Reading a Basic and Aromatic Surface: Substitutions in a Three-Helix Minibinder

The target is a CSD domain-containing protein from Candidatus Bathyarchaeota, a small fold of strands and loops. Cold-shock domains are well known for binding single-stranded nucleic acids. The site poses a mixed chemical problem: aromatic side chains (Y20, F22, F33) lie close to arginines (R13, R18, R60, R63), so a binder must offer greasy surface and negative charge side by side. The binder is an 83-residue minibinder whose helix 3 supplies most of the contacts, while helices 1 and 2 add acidic residues.

Every structure and every binding effect described here is computed; nothing has been measured.

Target sequence: MEVRGPLKGTVKRWLTGRGYGFIEPDEGEKEVFVHHSEIGGLYELKEGQRVEFEVQSTYRGPRAVNVKLEE

Starting binder sequence: SEEEEETEEDEEELEEMADQIEALRRAVLGGSGNLNSIRQQSDAIVDEAEAIARQNPQVQEAYMELLMAAFRLELAIERKLQQ

A model of the two together, with the target as the first chain:
């Protein structure tokens, strides 16, 4: 299981009812999936929130792990 | 073991459900189907997957990958609506 990072980005959208959202990285081309389990003690993030995270490659694409608030 | 076999079966079911969501995404990209109906079908699949994951915590990774498929479908729908 390989992870890359840390990277920085901005939460683009959060779907509270499903417990996930996605981050637009400062660098790179693809939005990155983030599940609430990766945001340490929080269930949701806010759109526009600055975050630091790592990217884990999966069969269905990249996902964010170890997500932390920048601010 | 019996627990391992049940987990493998649940993981396979979740993978099949994720593949169904990917097929919906391909339909969106190909310009076929009603977008609201496709979104409703995806939501129903996610609801079923959530029930499986709630009953079997060992399949959380497979469930999360299904949610990733749902995320990619939602992105495709949003991009189509912008055209």
């Amino acid at each position: 299981m390989e992870v890359r990072g840390p990277l920085k980005g901005t939460v683009k959208r959060w779907l509270t009812g499903r417990g996930y959202g996605f981050i637009e990285p400062d660098e790179g081309e693809k939005e990155v999936f983030v599940h609430h389990s990766e945001i340490g003690g929080l269930y949701e993030l806010k759109e526009g929130q600055r975050v630091e995270f790592e990217v884990q490659s999966t069969y269905r694409g990249p996902r964010a792990v170890n997500v932390k608030l920048e601010e | 073991s019996e627990e391992e076999e049940e987990t493998e079966e649940d993981e396979e079911e979740l993978e099949e459900m994720a593949d169904q969501i990917e097929a919906l995404r391909r339909a969106v990209l190909g310009g076929s189907g009603n977008l609201n109906s496709i979104r409703q079908q995806s939501d129903a699949i996610v609801d079923e997957a959530e029930a499986i994951a709630r009953q079997n915590p060992q399949v959380q990774e497979a469930y999360m990958e299904l949610l990733m498929a749902a995320f990619r479908l939602e992105l495709a729908i949003e991009r189509k609506l912008q055209q």

Each variant below is compared with the current lead, the best design up to that point. The starting binder is the first lead.

1. Problem: Binder residue F71, on helix 3, lies against the target's Y20, F22, E31 and F33. What happens with F71L, which trades an aromatic ring for a smaller aliphatic side chain?
Solution: The substitution is predicted to be strongly beneficial, and the variant becomes the current lead. L71 now contacts the target's L15, Y20, G21, F22 and F33, and binder E65 gains contacts with T58 and Y59. A likely reason is that the smaller side chain suits this crowded surface better than a bulky ring.

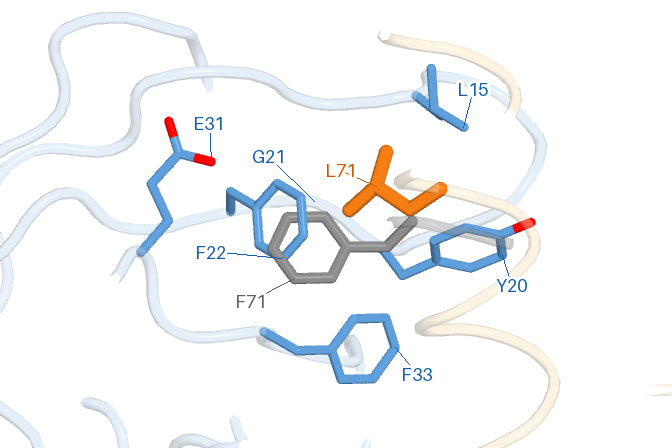
Close-up of F71L, with the old side chain in gray, the new one in orange, and target residues L15, Y20, G21, F22, E31 and F33 in blue. These views use one predicted model apiece and draw its polar contacts as dashes; the text follows the consensus of the predictions, so the two can differ.

2. Problem: One turn further along helix 3, binder E74 rests on the target's L15, with R13 nearby. Does E74L, which swaps a charge for a greasy side chain, change the outcome?
Solution: In silico, the substitution is neutral, and the current lead stays. L74 touches the same L15 as before, while E65 loses a hydrogen bond to the backbone of Y59. Leucine's better match to L15 may simply be offset by losses of this kind.

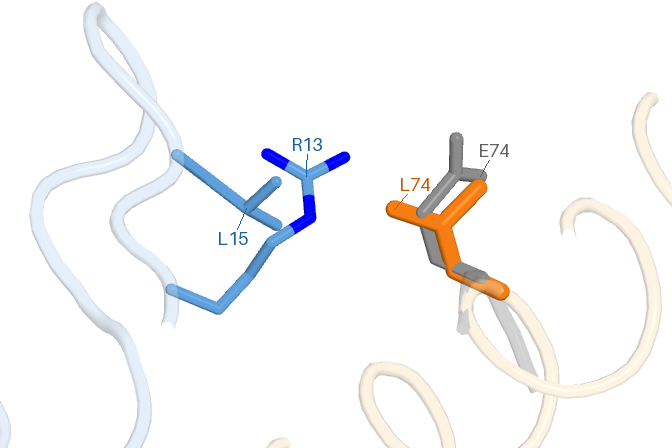
Close-up of E74L beside target residues R13 and L15.

3. Problem: Binder E65 contacts the target's T58, Y59 and R60, forming a salt bridge with R60 and a hydrogen bond to the backbone of Y59. Can E65Y replace that charge with an aromatic ring?
Solution: The variant is predicted to bind far worse, so the lead is kept. Y65 touches only R60, and the salt bridges from D19 and E22 to R60 disappear too, although E15 picks one up. The probable cause is that tyrosine has no negative charge to offer an arginine.

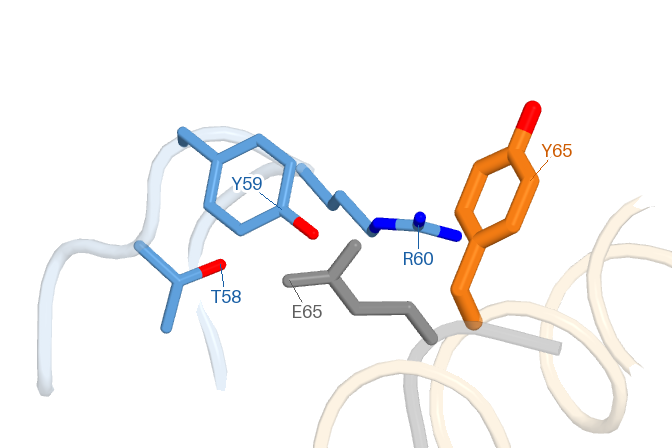
Close-up of E65Y beside target residues T58, Y59 and R60.

4. Problem: Two binder acids pair with target arginines: D19 on helix 1 with R60, and E78 on helix 3 with R13. What if their lengths are exchanged, as D19E and E78D?
Solution: This pair of substitutions is expected to hurt, and the current lead remains. E19 hardly reaches R60, whereas D78 keeps its salt bridge with R13. The lost pairing at position 19 is a plausible reason, since charge alone does not ensure contact, but the two changes were never separated.

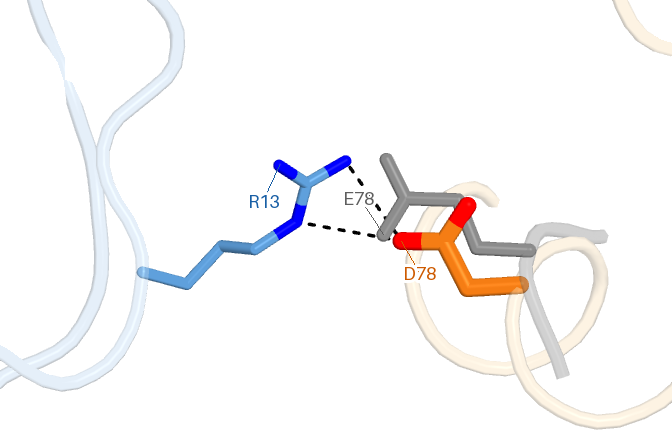
Close-up of E78D beside target residue R13.

5. Problem: Near the start of helix 3, binder Q60 has no lasting contact with the target, while M64 lies on H35 and R63. What do Q60R and M64L do together?
Solution: The variant outperforms the lead in silico and replaces it. R60 of the binder forms a hydrogen bond with the target's S37 and a salt bridge with E38, though it also sits near the like-charged R63. L64 keeps M64's contacts. The new opposite-charge pairing may help, but the benefit cannot be assigned to either substitution.

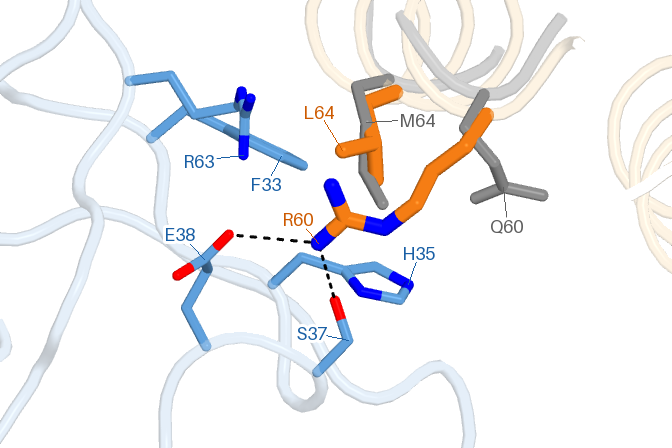
Close-up of Q60R and M64L beside target residues F33, H35, S37, E38 and R63.

6. Problem: Three binder positions contribute little directly: E15 grazes the target's R60, while A44 and R79 have no steady contact. What follows from E15N, A44G and R79E combined?
Solution: By the score, the triple variant is superior, and it becomes the current lead. N15 now makes a hydrogen bond to R60 through its own backbone, while G44 and E79 still touch nothing steadily. Elsewhere, E65 bonds to the backbone of R60 and R72 settles against F22. The contacts do not show which substitution matters.

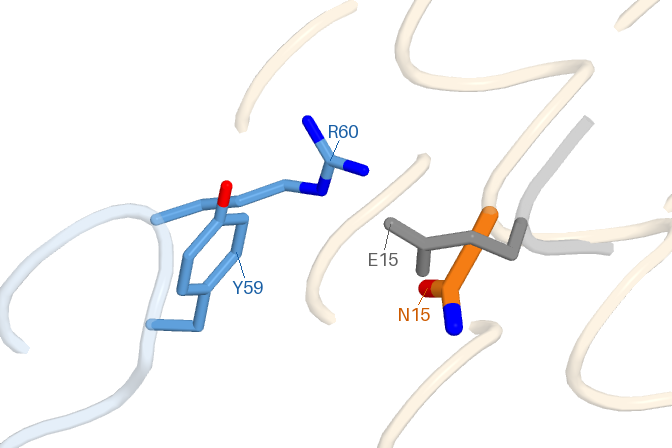
Close-up of E15N beside target residues Y59 and R60.

7. Problem: Binder E61 forms a salt bridge with the target's R63, and L71 covers L15, Y20, G21, F22 and F33. How does the interface respond to E61K with L71H?
Solution: A large loss is predicted, and the lead does not change. K61 has no steady contact, and H71 keeps only Y20 and F22. Reversing the charge opposite R63 probably contributes, as does placing a more polar side chain on a greasy patch, but the shares are unknown.

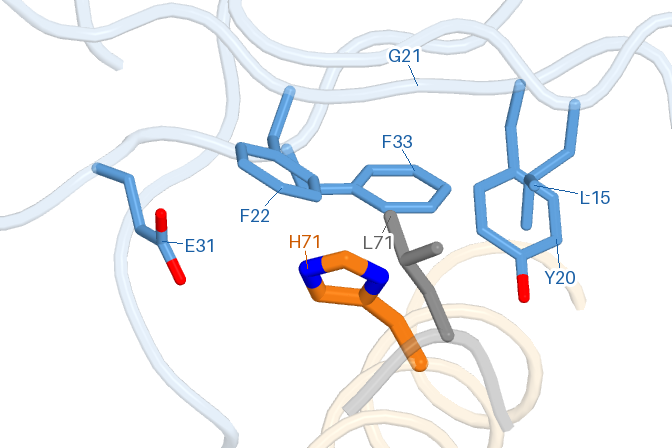
Close-up of L71H beside target residues L15, Y20, G21, F22, E31 and F33.

8. Problem: How much does the side chain at position 71 matter by itself? L71G removes it, along with its cover over the target's L15, Y20, G21, F22 and F33.
Solution: The outcome is predicted to be about the same, and the current lead stands. G71 only grazes L15, Y20 and F22, and salt bridges from D47, R60 and E65 of the binder are missing as well. These losses would suggest a penalty, so the contacts do not explain the result.

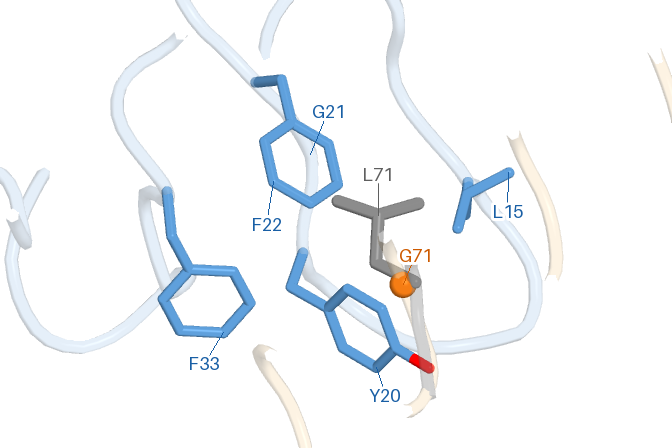
Close-up of L71G beside target residues L15, Y20, G21, F22 and F33.

9. Problem: Binder M68 lies on the target's F33, R60 and G61, next to the patch under L71. Can M68R and L71A exchange greasy cover for polar contacts?
Solution: This variant underperforms badly in silico, leaving the lead in place. R68 does gain hydrogen bonds to the backbone of R60 and P62, and A71 retains Y20, F22 and F33. However, E65 loses its salt bridge with R60. Adding positive charge beside an arginine is a likely handicap, though the paired change at 71 clouds the reading.

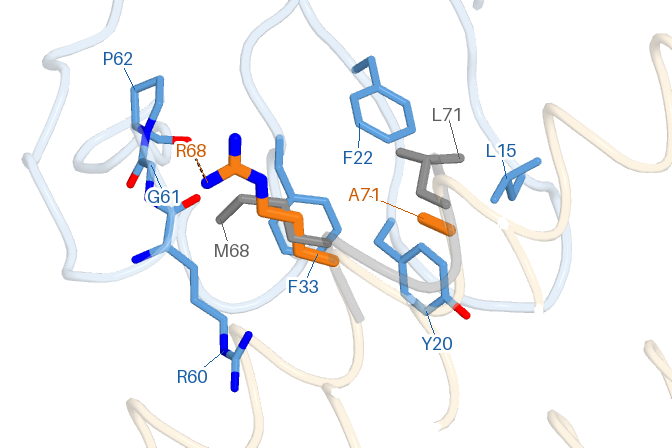
Close-up of M68R and L71A beside target residues L15, Y20, F22, F33, R60, G61 and P62.

10. Problem: Binder R72 lies along the target's F22 and makes a hydrogen bond to the backbone of R60. Would a short polar side chain do the same work in R72T?
Solution: The substitution is predicted to be deleterious, and the current lead is retained. T72 merely grazes F22 and loses the bond to R60's backbone, as does E65. Threonine is probably too small to replace arginine's reach.

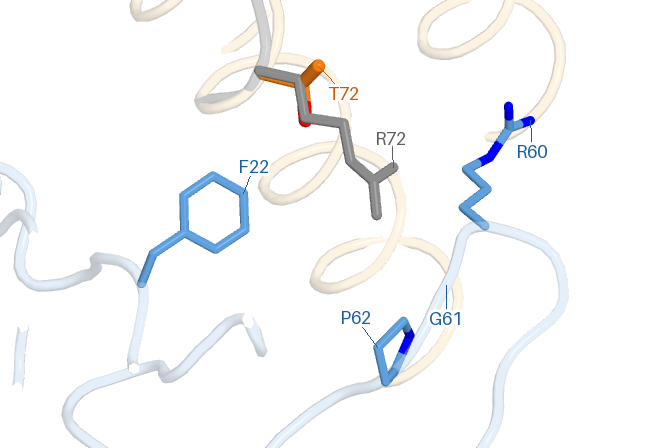
Close-up of R72T beside target residues F22, R60, G61 and P62.

11. Problem: Three substitutions keep the general character of each side chain: E22D, R60K and L71F. In the lead, E22 pairs with the target's R60, R60 of the binder meets S37 and E38, and L71 covers the aromatic patch. Is similar chemistry enough?
Solution: The variant is expected to bind far worse, and the lead carries on. D22 keeps its salt bridge and K60 its bond to S37, but the pairing with E38 is gone and F71 no longer touches L15 or G21. The bulkier ring at 71 may be part of the cause; the combination cannot prove it.

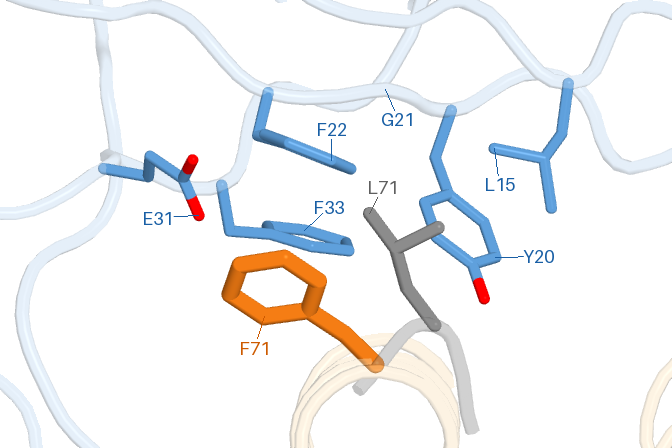
Close-up of L71F beside target residues L15, Y20, G21, F22, E31 and F33.

12. Problem: What if position 71 carries the largest aromatic side chain while helix 1 gives up an acid? The substitutions are L71W, over the same patch, and E22V, which replaces the partner of the target's R60.
Solution: It is inferior by a wide margin, so the current lead is unchanged. W71 reaches R13, L15, Y20 and F22 but not G21 or F33, and V22 hardly meets R60. Valine has no charge to pair with arginine, which likely costs something, yet the effects of the two changes remain mixed.

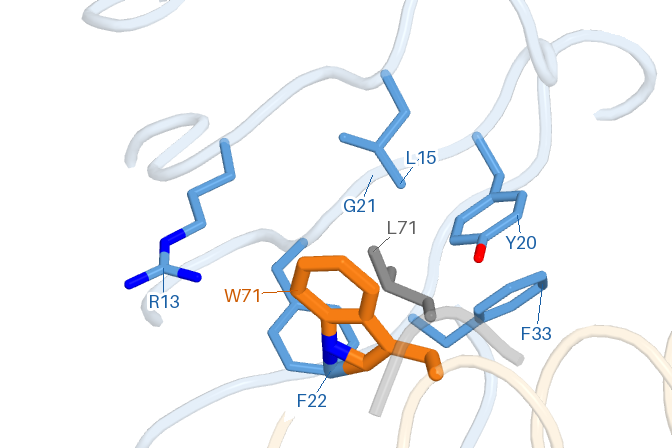
Close-up of L71W beside target residues R13, L15, Y20, G21, F22 and F33.

13. Problem: Binder R60 bonds to the target's S37 and E38 but sits near R63, while L64 lies on H35 and R63. What is the net effect of R60A with L64F?
Solution: Together they are predicted to be neutral, and the lead stays as it is. A60 makes no steady contact, whereas F64 keeps H35 and R63 and adds F33. The extra aromatic contact may compensate for the lost polar ones, or neither may weigh much.

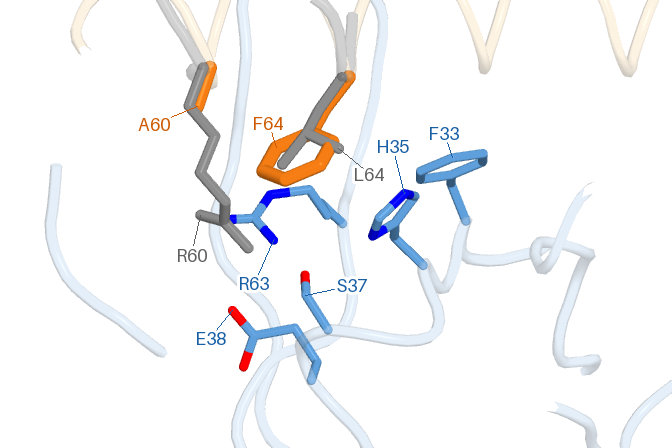
Close-up of R60A and L64F beside target residues F33, H35, S37, E38 and R63.

14. Problem: Binder A70 only brushes the target's Y20. Does A70L gain from a larger greasy side chain here?
Solution: The substitution is expected to hurt, and the current lead holds. L70 adds only a glancing touch on R18, while D43 and D47 lose their salt bridges with that arginine and E74 gains one. The added bulk probably disturbs the neighboring charge pairs without earning real contact.

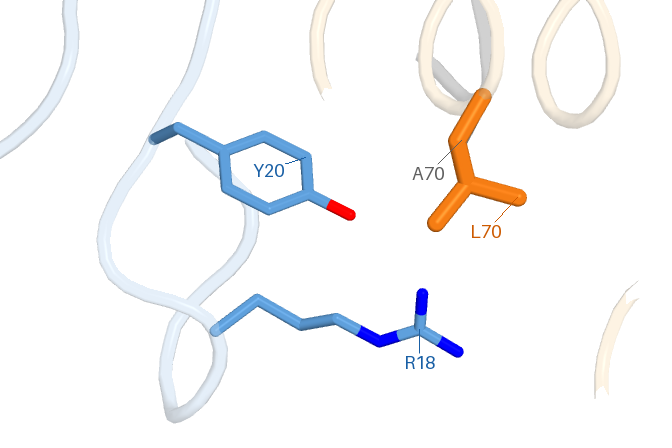
Close-up of A70L beside target residues R18 and Y20.

15. Problem: Binder V46 grazes the target's R18 and Y20, E65 grips T58 and R60, and L75 covers R13 and F22. What results from V46I, E65M and L75G?
Solution: The triple variant is predicted to be strongly deleterious, and the lead remains. I46 behaves like V46. M65 touches T58, Y59 and R60 but loses the salt bridge and hydrogen bond to R60, and G75 hardly touches R13. Lost charge at 65 and lost greasy cover at 75 are both plausible causes.

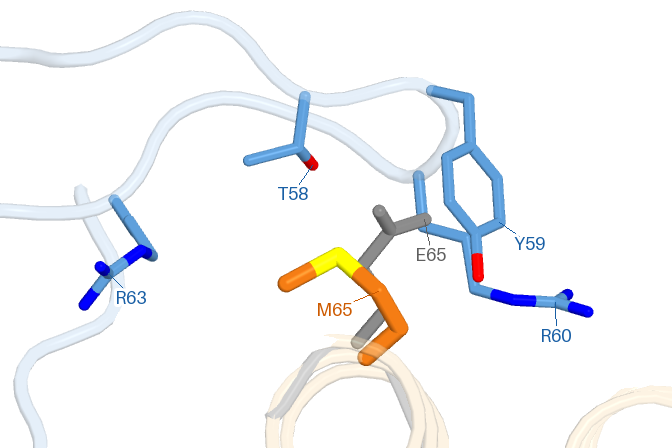
Close-up of E65M beside target residues T58, Y59, R60 and R63.

16. Problem: Binder E65 pairs with the target's R60. What does E65R do when the charge is reversed and nothing else changes?
Solution: The variant is predicted to bind far worse, and the current lead is kept. R65 lies against Y59 and R60, but as a like charge beside R60. Repulsion between the two arginines is the likely reason.

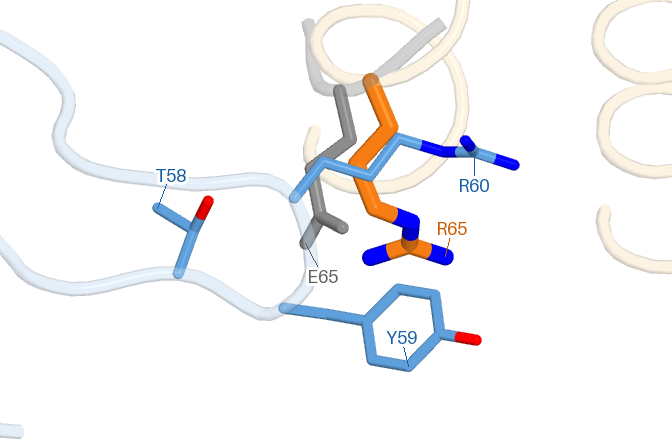
Close-up of E65R beside target residues T58, Y59 and R60.

The best design overall is therefore the lead from variant 6, which carries E15N, A44G, Q60R, M64L, F71L and R79E. It is predicted to be far better than the starting binder.

Final binder sequence: SEEEEETEEDEEELNEMADQIEALRRAVLGGSGNLNSIRQQSDGIVDEAEAIARQNPQVREAYLELLMAALRLELAIEEKLQQ

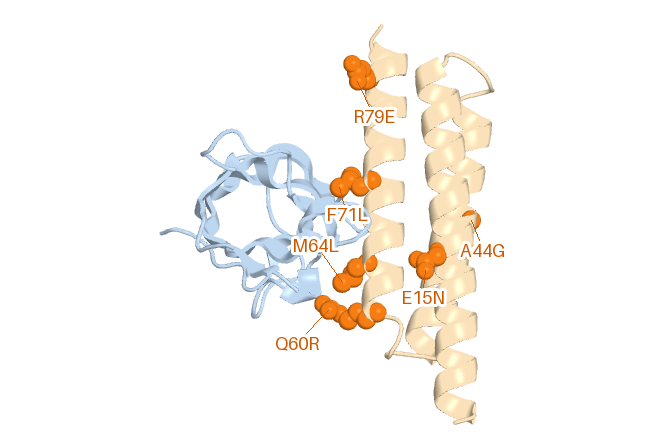
The whole final complex, with the target in pale blue, the binder in pale orange, and side chains that differ from the start as orange spheres.

What this target wants from a binder

The predictions favor acids facing the target's arginines. Binder E65 is the clearest case: tyrosine and arginine there are each strongly unfavorable alone, and methionine fails within a triple variant. D19 and E22 also pair with the target's R60, D43 and D47 with R18, E61 with R63, and E78 with R13. Where these acids were changed, other substitutions came along, so their separate worth is less certain.

Along helix 3, L64, L67, M68, L71 and L75 provide greasy cover for the aromatic patch. At 71, leucine is favored over the original phenylalanine, yet glycine is predicted to do about as well, so filling that spot appears optional. Histidine, alanine, phenylalanine and tryptophan appear there later only in poor combinations. R72 is worth keeping for its reach, and position 70 is best left small. Position 74 accepts glutamate or leucine.

Some questions stay open. R60 and L64 arrive together in a favorable variant, but replacing both is neutral, so neither is shown to be essential. The separate roles of N15, G44 and E79 are unknown. The predictions advise against putting positive charge beside the target's arginines, removing the acid at 65, or adding bulk where there is little contact to gain.